# Substitutions in a nanobody against a DUF3892 domain protein

The target is a DUF3892 domain-containing protein from Cytophagales.

Target sequence: MARRQVKCTTKDSMKEVTHVGGQDNYGIRFYESEPDAIHHIENGIHTYFTYADGHQAEVNVVIINGRKHLRTSSDGTTRNNLSKLPDC

Starting nanobody, numbered sequentially along the chain: QVQLQESGGGLVQAGGSLRLSCAASGRTFSLYIMGWFRKAPGKEREFVAAINVIGDKTYYADSVKGRFAFSRDNAKNTVYLQMNSLKPEDTAVYYCVASFGFNSESRDSKDYDYWGQGTQVTVSS

Predicted starting complex, target first:
Amino acid sequence: MARRQVKCTTKDSMKEVTHVGGQDNYGIRFYESEPDAIHHIENGIHTYFTYADGHQAEVNVVIINGRKHLRTSSDGTTRNNLSKLPDC
Amino acid sequence: QVQLQESGGGLVQAGGSLRLSCAASGRTFSLYIMGWFRKAPGKEREFVAAINVIGDKTYYADSVKGRFAFSRDNAKNTVYLQMNSLKPEDTAVYYCVASFGFNSESRDSKDYDYWGQGTQVTVSS
């Protein structure tokens, strides 16, 4: 199990996150699809967080309109702080 | 692991154009951000350009913006730097660089893990 800081995201033309990238607590860089990250979270394989302005936010799986998405703990259903991260 | 090989450098008169190429070998080229740095005599290495993983956003140093165009061809594992309106101050060794799982907007040379050997560009007045 690694604790992964998400530092960048790839977005599609609708501004939805398709991939997450960053570095884990062992210094290992990662880049993976949103479905793979969802799988890792739901099965307790990895935990993911963002860090900005001295604050961490956990990345969780949420259901919006019947589909699974990644969102930070501060996002609720209407915000998407992951999509505002720099492009990978 | 990725290995980078630049080509296309040479001597050109001011106002001219060159196209640099960087061929990548190794697996997963399509997962890397790519960039260019340059080193002129008596100066520190300078960020020139970067391109994100999917190739739809490019970032340029102010000194080259509007004159240089960076593109990638993931099917050919190659990136290109089209350099137009060249000036003597563009004279430098140009290095192709790559990184994995990182912010493509970064201009810090320490954020790029893989470096080519460099290709010389000389712009005469």

Every structure and change in binding here is computed, and none has been checked by measurement.

## V53F/G101S

The binder's V53, in CDR2, rests against target Y31 and C88, while G101, in CDR3, makes a backbone hydrogen bond with target G22. Is predicted binding worse or better with V53F/G101S?

Much worse, most likely. No reliable binding arrangement emerges. Both side chains grow, so either may crowd the interface.

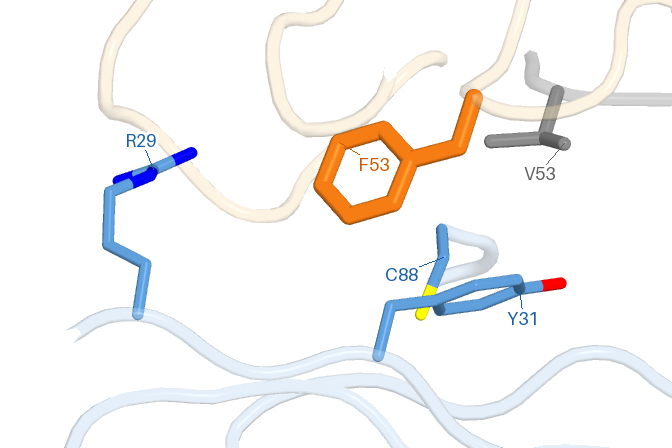
V53F near target R29, Y31 and C88, with the old side chain gray, the new one orange and target residues blue. Here and below, any dashes link polar atoms that lie close in one sampled model; the description keeps to bonds found in a majority of the models.

## I33L/V53W

The binder's I33, in CDR1, shares target C88 with V53. Is I33L/V53W a gain-of-affinity change?

No, predicted affinity falls sharply, and the binder cannot be placed with confidence. Position 53 may lack room for an aromatic ring, though I33L could also contribute.

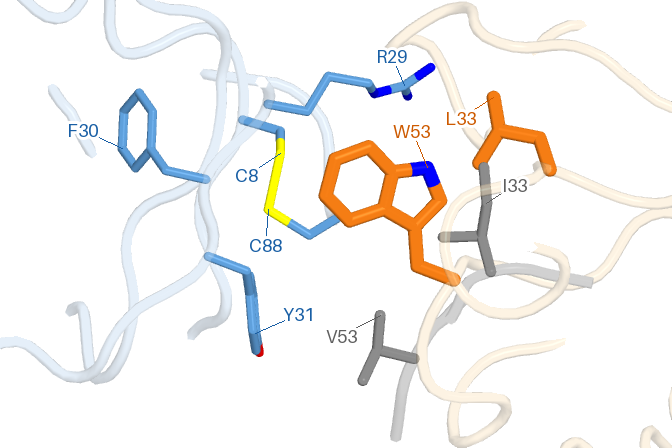
I33L/V53W near target Y31 and C88.

## N52G/V53L

In CDR2, N52 hydrogen-bonds to target D87, and V53 bonds to the backbone of target C88. Does N52G/V53L raise binding?

It doesn't; predicted binding is about flat, so the starting design remains the current lead. L53 keeps valine's contacts, while G52 only grazes C88. The binder resettles and its Y59 bonds to D87, perhaps replacing the lost hydrogen bond.

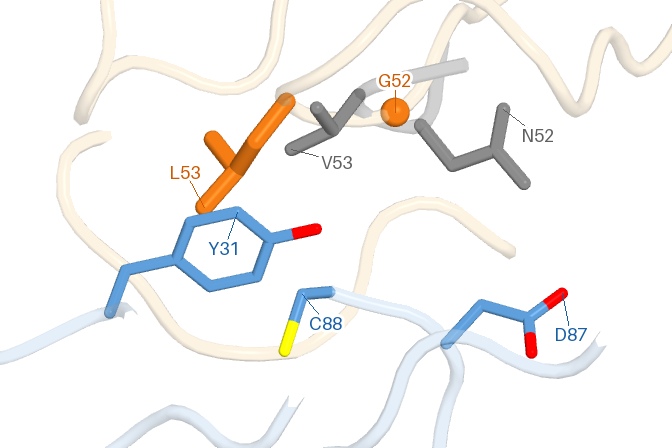
N52G/V53L near target Y31, D87 and C88.

## F102Y/N103Y

In CDR3, F102 lies against target R29 and N103 against target P86. Does F102Y/N103Y make this a weaker binder?

No, modelled binding is essentially unchanged, and the pair is dropped. Each tyrosine keeps its predecessor's partner, so rings seem to fit here without adding anything useful.

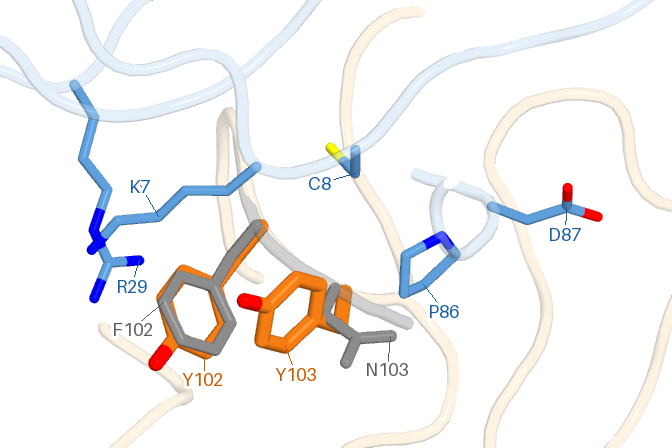
F102Y/N103Y near target R29 and P86.

## N52A

This step changes only the binder's N52, a hydrogen-bond partner of target D87. Does N52A give better affinity than the current lead has?

No, far poorer predicted affinity, with no dependable complex. Alanine cannot make the side-chain bond, but neither could the tolerated glycine. Glycine's flexibility or the accompanying V53L may have allowed a rescue unavailable here.

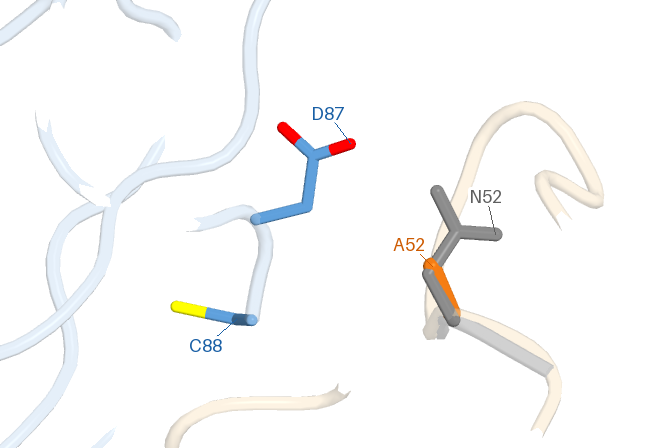
N52A near target D87 and C88.

## D56Q

The binder's D56, in CDR2, sits close to target D87, and both are negatively charged. Does binding get worse or better with D56Q?

Better, by prediction, and this variant becomes the current lead. Q56 hydrogen-bonds to the backbone of target K11. The binder repositions, bringing its I54 against target Y31 and bonding G101 to target R29, while its K57 loses a salt bridge to D87. Relief of charge repulsion in this arrangement plausibly helps.

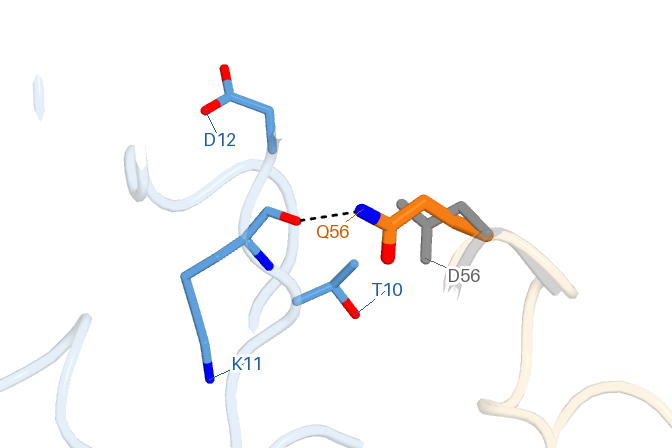
D56Q near target T10, K11 and D12, with the old binder laid onto the new pose.

## N52R/S104P

Binder N52 and S104, in CDR3, both hydrogen-bond to target D87, with serine using its backbone as well as its side chain. Is N52R/S104P a gain-of-affinity change?

No, computed affinity drops steeply, leaving no credible pose. Proline has neither a hydroxyl nor a backbone NH, and arginine may be too long despite its complementary charge.

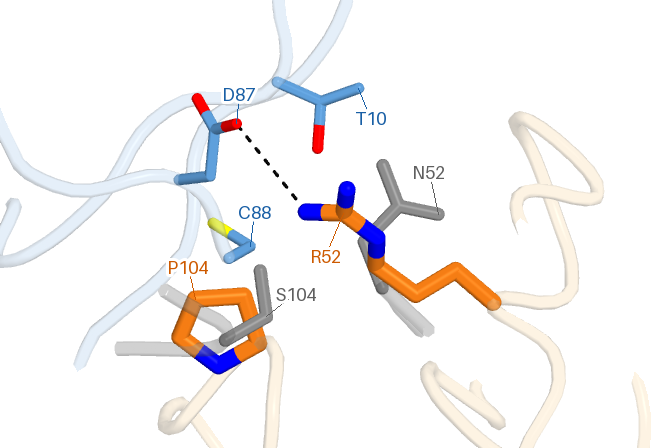
N52R/S104P near target D87 and C88.

## N103H/S104V

The binder's N103 touches target P86, next to S104's hydrogen bonds with target D87. Does N103H/S104V raise binding?

It doesn't; it lowers predicted binding. H103 still meets P86, and V104 keeps the backbone pairing but loses the hydroxyl's bonds. The binder moves, and its N52 also lets go of D87. The missing hydroxyl is a likely cause, though the substitutions are not separated.

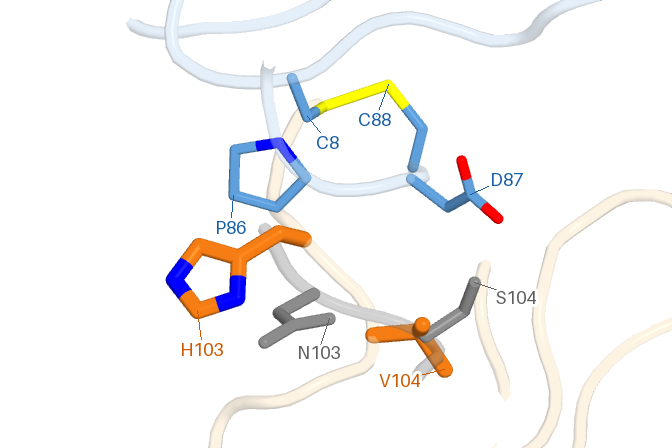
N103H/S104V near target P86 and D87.

## K57N/E105Y

K57, in CDR2, now only brushes target D87. E105, in CDR3, bonds to D87's backbone despite their like charges. Does K57N/E105Y make this a weaker binder?

Yes, much weaker in the prediction, with no well-defined complex. Tyrosine's bulk or the loss of lysine's charge near D87 may matter, but the contacts do not settle it.

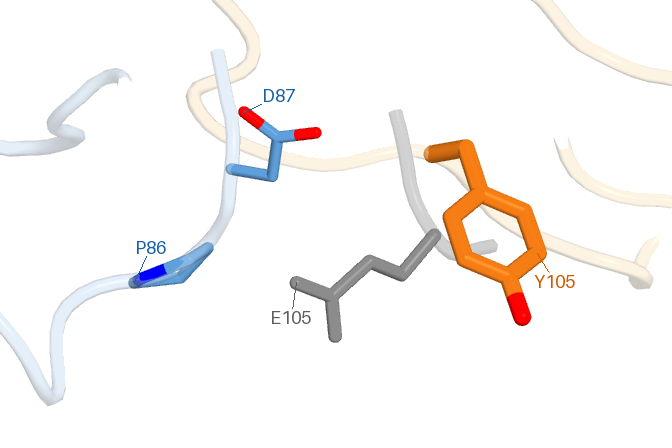
E105Y near target P86 and D87, laid onto the earlier design's pose.

## F102E/S104N

In the current lead, F102 nestles among target K7, C8, G22 and R29, while S104 holds target D87. Does F102E/S104N give better affinity?

No, predicted affinity is far poorer, and the binder finds no convincing position. Glutamate could complement the basic residues but lacks the ring's broad surface, and asparagine may not fit serine's space.

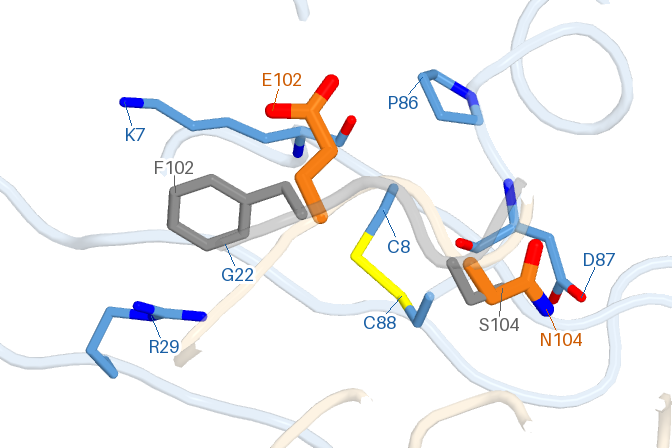
F102E/S104N near target K7, R29 and D87, laid onto the earlier design's pose.

## F102G/S104D

This step again changes the binder's ring beside target R29 and its serine at target D87. Is binding worse or better with F102G/S104D?

Much worse, most likely, with no trustworthy pose. Glycine would leave the ring's site empty, and aspartate would put a negative charge against D87. Either could suffice.

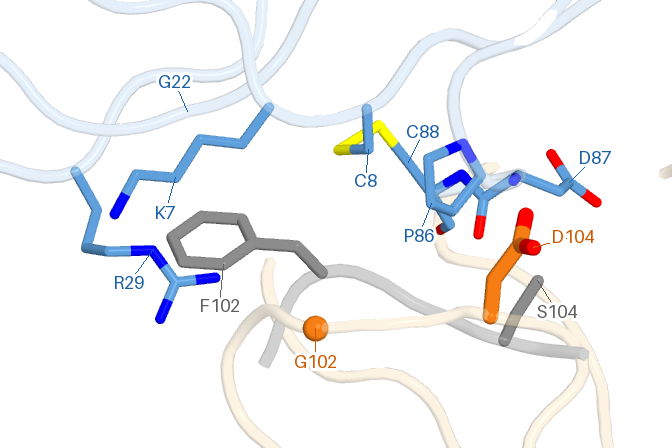
F102G/S104D near target R29 and D87, laid onto the earlier design's pose.

## Q56E/S104G

The binder's Q56 bonds to the backbone of target K11, and S104 to target D87. Is Q56E/S104G a gain-of-affinity change?

No, predicted affinity falls a long way, and placement becomes uncertain. Glutamate restores a negative charge, but the starting design docks with one there, so serine's missing hydroxyl is the stronger suspect.

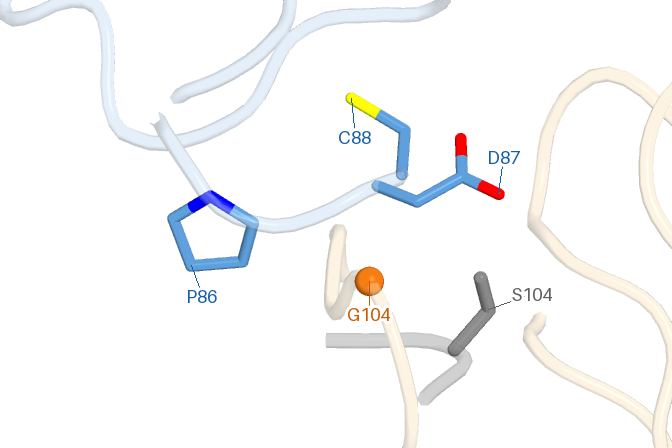
S104G near target P86, D87 and C88, laid onto the earlier design's pose.

## L31I/D113G

The binder's L31, in CDR1, leans on target Y31. D113, in CDR3, originally formed a salt bridge with target R29 but now has no lasting partner. Does L31I/D113G raise binding?

It does, by prediction, and becomes the current lead. I31 keeps Y31 and adds side-chain contact and a backbone hydrogen bond with R29, which the binder's Y32 now touches too. G113 stays clear of the target. Binder Q56 and E105 lose their hydrogen bonds, and F100 its packing against R29. A closer CDR1 fit may outweigh those losses, though neither substitution is tested alone.

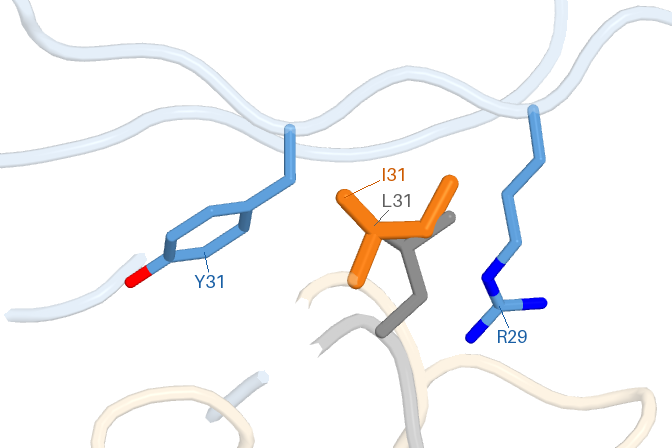
L31I near target R29 and Y31.

## I54L/F100H

I54, in CDR2, now only skims target T10 and Y31, and F100, in CDR3, hydrogen-bonds through its backbone to target R29. Does I54L/F100H make this a weaker binder?

No, a stronger one in the model, and it takes over as the current lead. L54 settles against Y31, while H100 keeps the backbone bond. Leucine's branching may suit the tyrosine ring better, but histidine could share the credit.

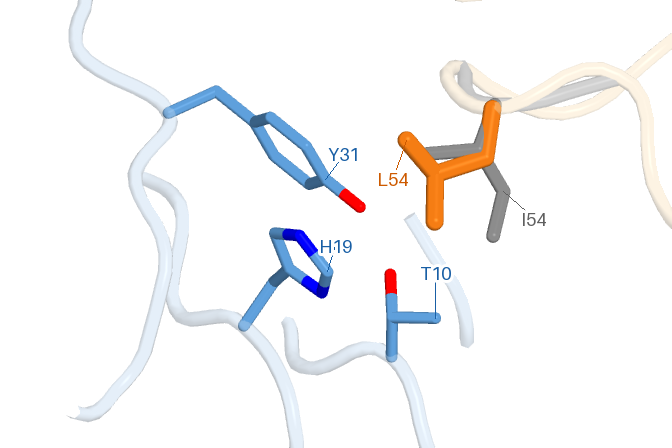
I54L near target T10, H19 and Y31.

## V53A/H100F

The binder's V53 spans target Y31 and C88, and H100 bonds to target R29. Does V53A/H100F give better affinity than the current lead has?

No, far poorer predicted affinity. Both positions keep their backbone bonds, but A53 loses its packing against C88, and the binder's I31 loses its bond to R29. Since F100 served in earlier leads, alanine's small size looks the likelier cause.

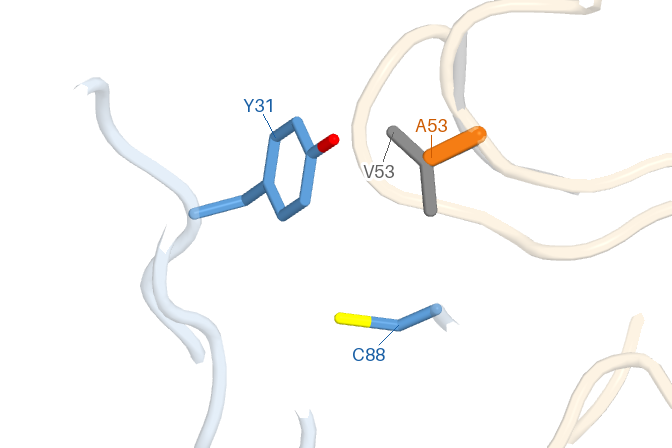
V53A near target Y31 and C88.

## Q56D

The binder's Q56 is now only in glancing contact with target T10. Is binding worse or better with Q56D?

Most likely neither, so Q56 stays. D56 has no lasting target contact. The binder's K57 regains its salt bridge with target D87, and L54 trades target Y31 for T10 and H19. Aspartate no longer sits close to D87, which may explain why the earlier preference for glutamine fades.

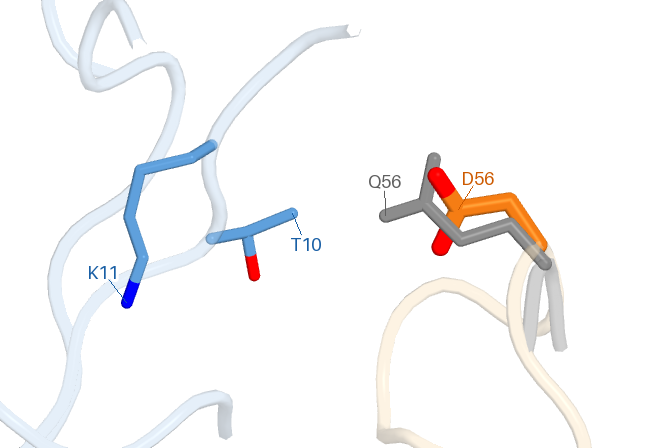
Q56D near target T10 and K11.

## L31I/I54L/D56Q/F100H/D113G

The best design carries these substitutions and is predicted to bind far better than the starting one, with a confidently modelled interface.

Final sequence: QVQLQESGGGLVQAGGSLRLSCAASGRTFSIYIMGWFRKAPGKEREFVAAINVLGQKTYYADSVKGRFAFSRDNAKNTVYLQMNSLKPEDTAVYYCVASHGFNSESRDSKDYGYWGQGTQVTVSS

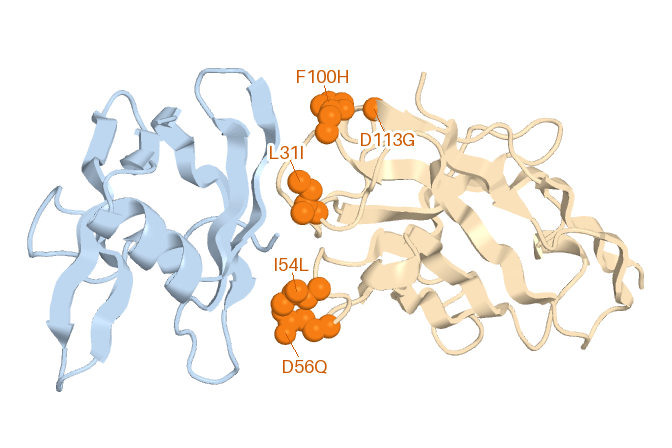
The final complex, with the target pale blue, the binder pale orange and side chains that differ from the start as orange spheres.

## What does this target want from a binder?

The predictions favor a binder that holds both the strand bearing target R29 and Y31 and the target's P86–C88 tail.

Along the strand, they favor aliphatic side chains at binder positions 31 and 54 against Y31, and backbone hydrogen bonds from binder positions 31, 100 and 101 to R29. Binder position 102 suits an aromatic ring among target K7, C8, G22 and R29.

At the tail, they favor the binder's N52 and S104 as hydrogen-bond partners for D87, with I33 against C88. Binder position 53, bridging Y31 and C88, suits a medium aliphatic residue such as valine or leucine. Position 103, against P86, seems more permissive.

They disfavor aromatics or alanine at binder position 53, alanine or arginine at 52, losing the ring at 102, and replacing S104. Most of this evidence comes from paired substitutions, so individual blame is uncertain. An acid at binder position 56 appears costly when it lies near target D87, but can be tolerated when it does not.